The target is the HTH-type transcriptional repressor SmtB from Actinomycetes.

Target sequence: MVTSPSTSTTADHPSATVTADLSSGLVGGHEHGADGISRLAEYPAPPPREILDAAGELLRALAAPVRIAIVLQLRESQRCVHELVDALGVPQPLVSQHLKILKAAEVVAGERSGREVLYRLADHHLAHIVVDAVAHAGEDPLSDEAERRR

Starting minibinder sequence: SEEEELEEFIEKLLELAKEIYKEGEFDDDELWEFMETRGREKIEELGEDYGYDLDDYEDFYEIASDLAEAYKEYKAQQ

All structures here are computed rather than measured, so every effect on binding is a prediction.

What does L6I, in the binder's first helix, do to the starting design?

Prediction: Computed binding goes up sharply, and this variant becomes the reference. Leu6 rests against the target's Leu94 and Gln97, whereas Ile6 touches only Gln97, and binder Leu13 leaves target Pro93. These contacts do not explain the gain.

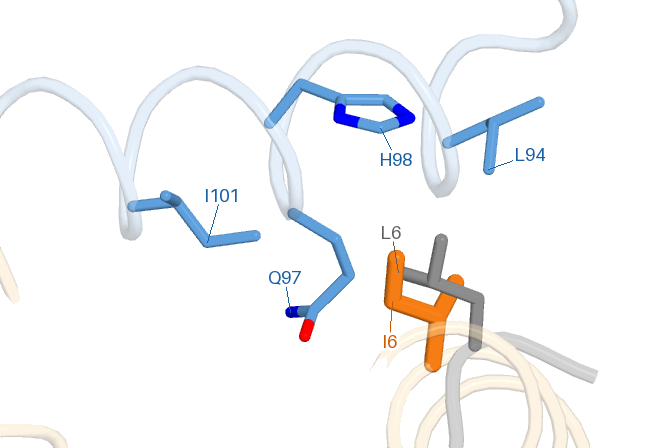
L6I, with the old side chain gray, the new one orange, and target Leu94, Gln97, His98 and Ile101 blue. The close-ups each come from a single predicted structure, whose polar contacts are dashed; the text counts only contacts that most of the models share.

How does E69Y, in the fourth helix, compare?

Prediction: Affinity is predicted to stay about the same, so the reference stands. Tyr69 keeps the glutamate's contact with target Gln92 and adds Pro93, which binder Leu13 also regains. The extra packing brings no evident benefit.

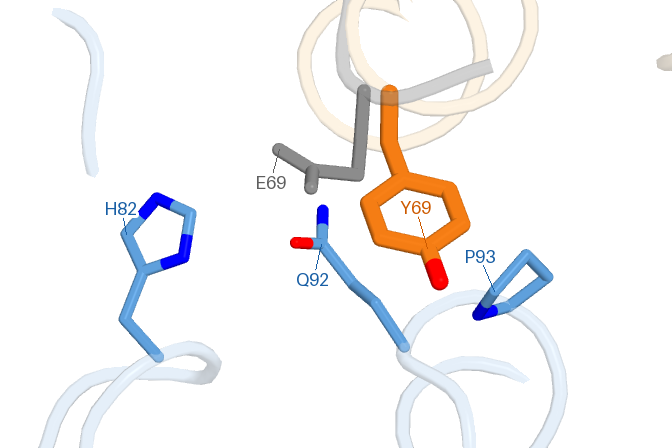
E69Y beside target His82, Gln92 and Pro93.

What happens with Y52D, in a binder loop?

Prediction: Computed binding goes down steeply. Tyr52 hydrogen-bonds to target Gln97 and lies against Lys100. A short aspartate probably cannot do both, but the variant cannot be placed reliably, leaving its contacts uncertain.

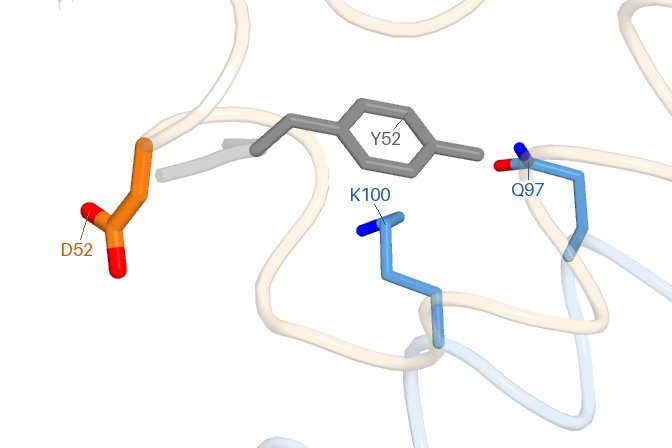
Y52D laid onto the reference pose, with target Gln97 and Lys100.

How does the second helix respond to W32Q?

Prediction: The variant is far inferior by the score. Both Trp32 and Gln32 lie against target Arg115. A broad ring may support the arginine better in this particular design, though the contacts alone show no difference.

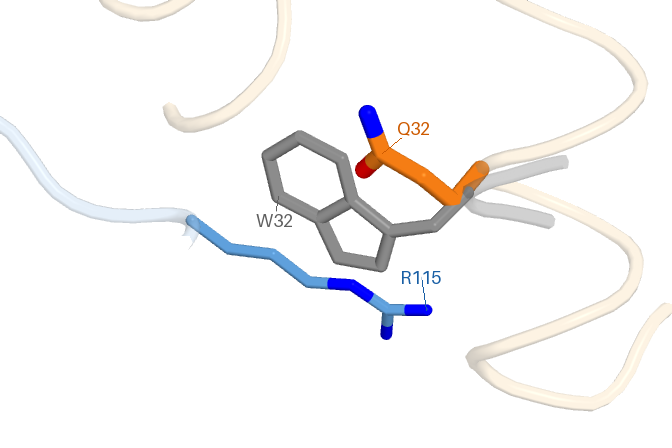
W32Q next to target Arg115.

Does D56E, which lengthens an acidic loop residue, make a difference?

Prediction: Computed binding is essentially unchanged, and Asp56 stays. Its salt bridge to target Lys103 disappears with Glu56, which finds no lasting partner. Elsewhere, binder Glu58 leaves target Glu111, while binder Glu36 gains a salt bridge to target Arg115, perhaps compensating.

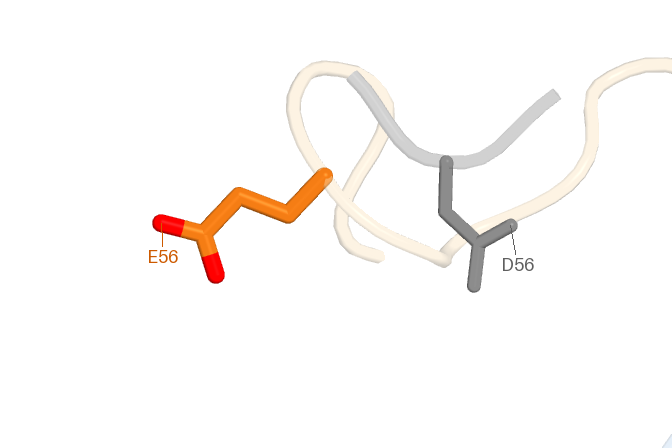
D56E, with the old binder laid onto the new pose.

What follows from F9L in the first helix?

Prediction: A large decrease in predicted affinity. Phe9 sits against target Gln97, which Leu9 only grazes. Leucine is also hydrophobic, so the size and shape of the ring seem to matter here.

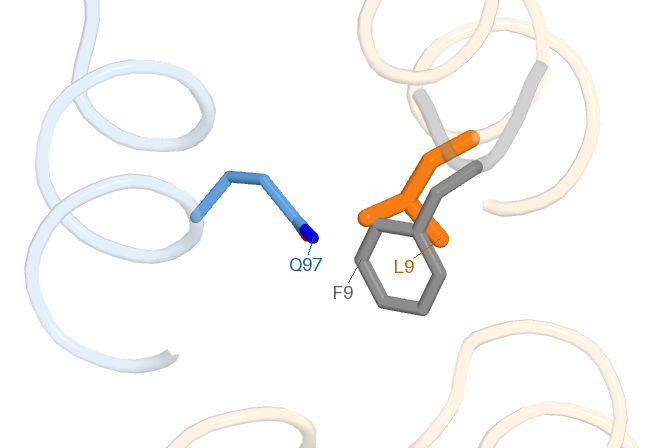
F9L alongside target Gln97.

What if E2Q neutralizes a charge near the binder's amino terminus?

Prediction: Computed binding goes down. Gln2 retains the packing against target Ile101, but the salt bridge to Arg67 becomes a neutral hydrogen bond. Since the two side chains have similar shapes, lost charge attraction is the likely cause.

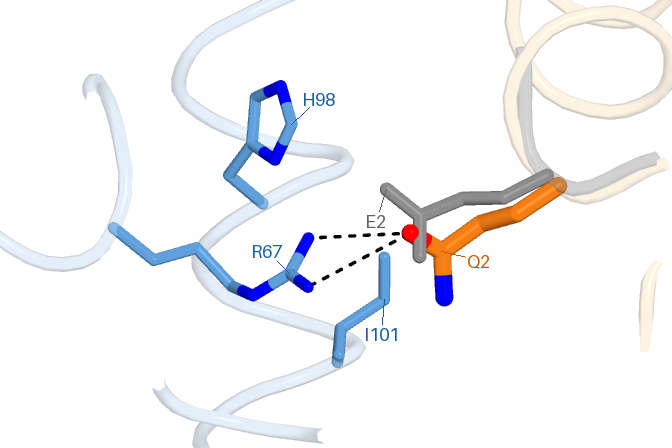
E2Q among target Arg67, His98 and Ile101.

How does the charge reversal E69K fare?

Prediction: It is about level with the reference by the score and is not kept. Lysine lies against target Gln92 just as glutamate does, suggesting that this neutral neighbor accepts either charge.

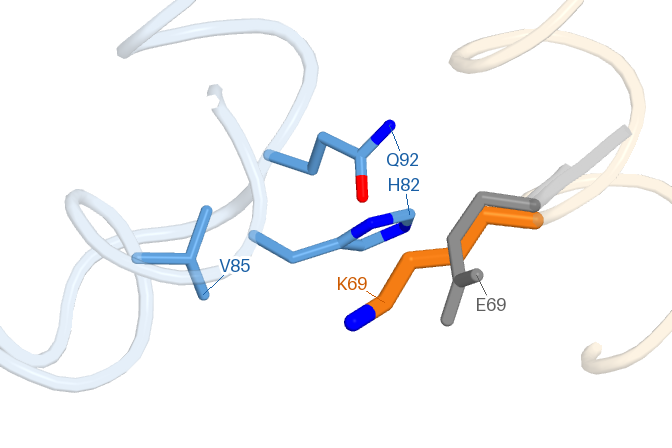
E69K near target His82, Val85 and Gln92.

And E62K, the same reversal earlier in the fourth helix?

Prediction: The predicted affinity decreases. In the reference, Glu62 forms a salt bridge with target Lys103, touches Val117 and Tyr119, and hydrogen-bonds to the latter. Lys62 gives these up and brings a positive charge near Lys103, probably repelling it. Binder Asp59 also loses its bridge to that lysine, and binder Glu58 leaves target Gly110 and Glu111, although binder Leu13 regains target Pro93.

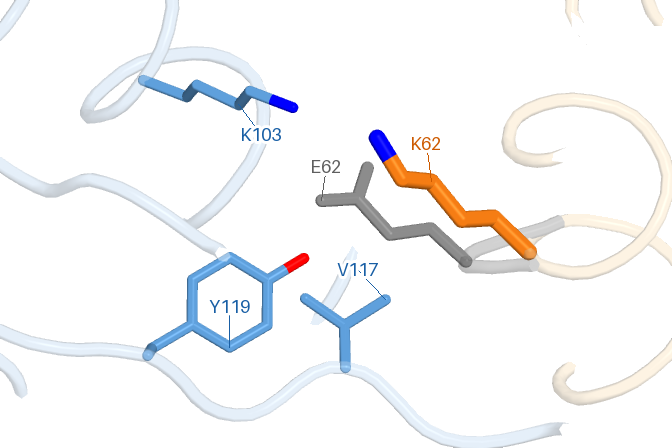
E62K with target Lys103, Val117 and Tyr119.

What is the effect of W32K?

Prediction: This variant is inferior by the score. A ring resting on target Arg115 gives way to a positive charge close to it, which is likely unfavorable. Among other shifts, binder Asp29 loses its salt bridge to that arginine, and binder Tyr61 trades packing against target Arg112 for Val117.

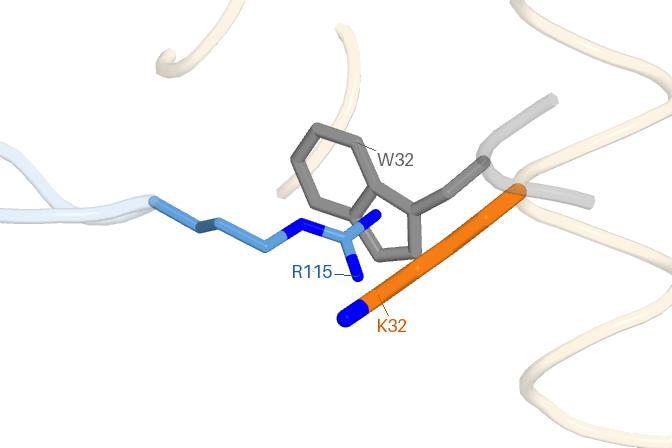
W32K beside target Arg115.

What about E2S, which puts a small polar side chain in the first helix?

Prediction: The predicted affinity decreases greatly. Glu2 forms a salt bridge with target Arg67 and rests against Ile101, whereas Ser2 makes no persistent contact with the target. Serine lacks both the charge and the length of glutamate, which probably explains why it costs more than glutamine, a residue that still reaches both partners.

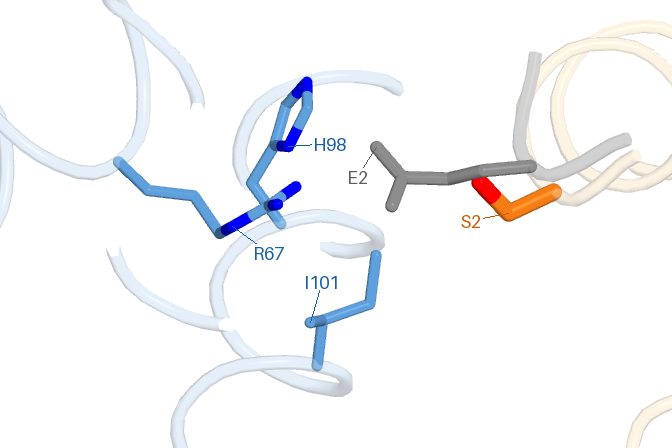
E2S with target Arg67, His98 and Ile101.

What comes of E58A, which shortens a side chain in the fourth helix?

Prediction: Computed binding goes up, making L6I+E58A the reference. Glu58 lies against the target's strand residues Gly110, Glu111 and Val117, while Ala58 keeps only Val117. Removing an acid beside Glu111 may relieve repulsion. Target Arg115 also switches its salt bridge from binder Asp29 to Glu36.

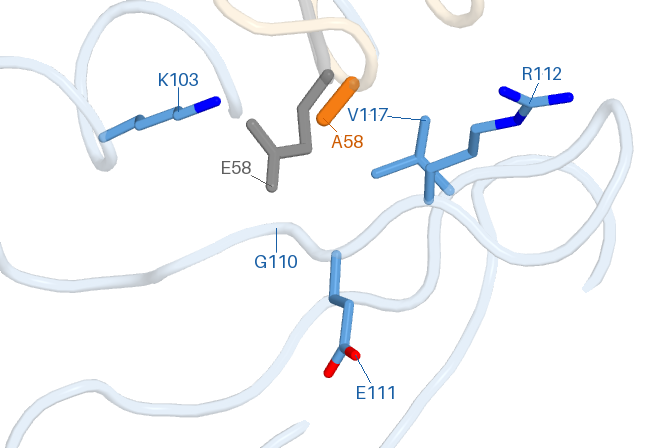
E58A among target Lys103, Gly110, Glu111, Arg112 and Val117.

How does the neighboring substitution Y57E perform?

Prediction: The predicted affinity increases, and the reference is now L6I+E58A+Y57E. Tyr57 hardly reaches the target's strand residue Arg112, whereas Glu57 lies against it and forms a salt bridge. Binder Asp28 and Asp29 replace Glu36 as partners of target Arg115, and binder Ala58 picks up target Gly110. Closer engagement of Arg112 plausibly helps, though this variant cannot separate packing from charge.

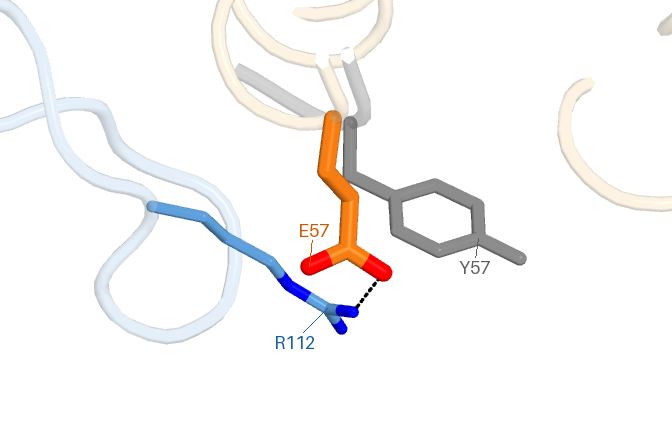
Y57E next to target Arg112.

What does W32Q do in this reference?

Prediction: Computed binding holds about steady, and Trp32 stays. Gln32 again touches target Arg115, while binder Asp28 loses its bridge to that residue. The same substitution is very costly before E58A+Y57E, so those changes together may reduce the binder's reliance on tryptophan. A substitution's effect can depend on the sequence around it.

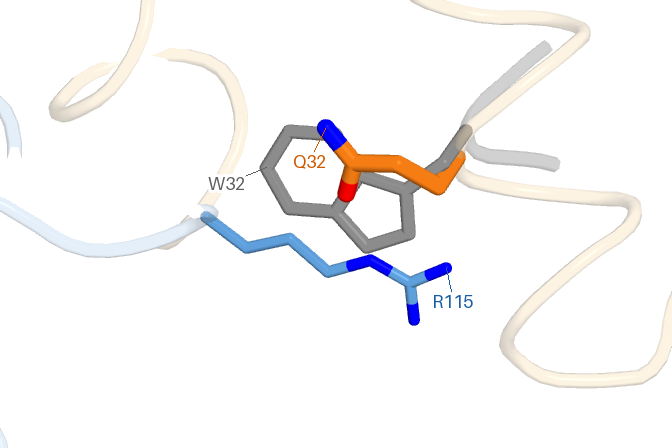
W32Q in the L6I+E58A+Y57E background, with target Arg115.

What if E57L swaps the acid for a hydrophobic side chain?

Prediction: The two designs are comparable by the score, so Glu57 remains. Leu57 still lies against target Arg112 without a salt bridge, and the bridge from binder Asp28 to target Arg115 also goes. This suggests that the advantage over tyrosine owes more to fit against Arg112 than to charge.

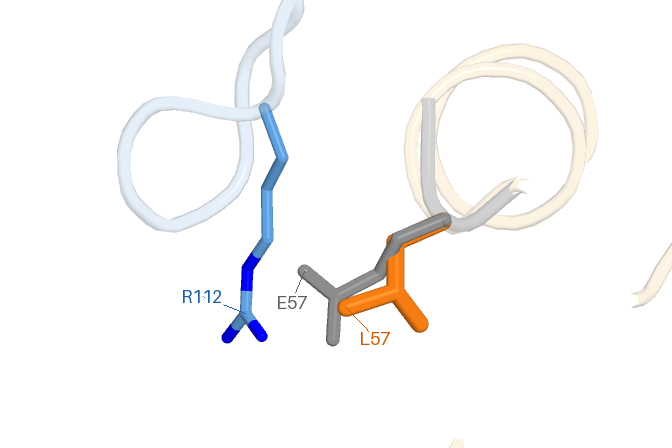
E57L alongside target Arg112.

Where does W32Y, with its smaller aromatic ring, stand?

Prediction: There is no clear change in predicted affinity, and the reference is retained. Tyr32 preserves the packing against target Arg115, although binder Asp28 loses its bridge there. Because glutamine also serves in this background, the result does not establish a need for a ring.

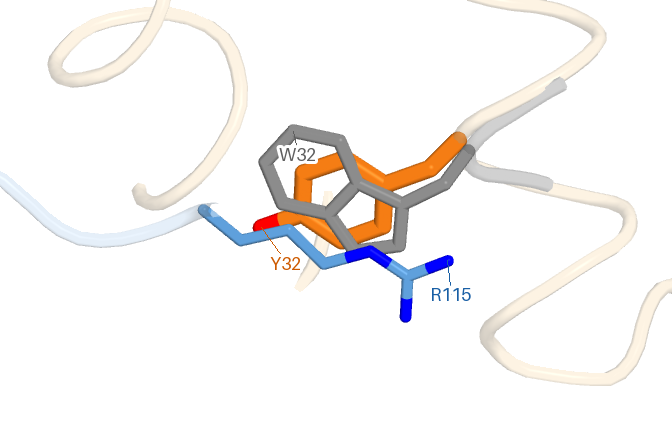
W32Y near target Arg115.

The best design overall is L6I+E58A+Y57E, which is far superior to the start by the score and has a confidently modeled interface.

Final sequence: SEEEEIEEFIEKLLELAKEIYKEGEFDDDELWEFMETRGREKIEELGEDYGYDLDDEADFYEIASDLAEAYKEYKAQQ

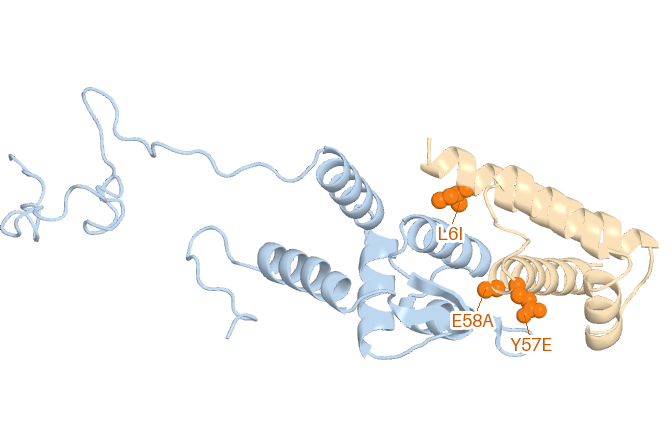
The final complex, with the target pale blue, the binder pale orange, and the side chains of Ile6, Glu57 and Ala58 as orange spheres.

Against the target's helices, the predictions favor an acid at binder position 2 to pair with Arg67, isoleucine at 6 and phenylalanine at 9 against Gln97, and tyrosine at 52 spanning Gln97 and Lys100. They also favor glutamate at 62, which in the final model hydrogen-bonds to target Ser96 and Tyr119. Along the target's strands, they prefer a small, neutral residue at binder position 58 and one that fits against Arg112 at 57, either glutamate or leucine. Tryptophan at 32 is the safest partner for target Arg115, although glutamine and tyrosine do about as well once Glu57 and Ala58 are present.

Binder position 69 tolerates varied chemistry, and 56 accepts either acid. The changes to avoid, by these predictions, are shrinking the aromatic residues at 9 and 52, removing the charge or reach of Glu2, and placing lysine at 32 or 62, where it faces the target's positive Arg115 or Lys103.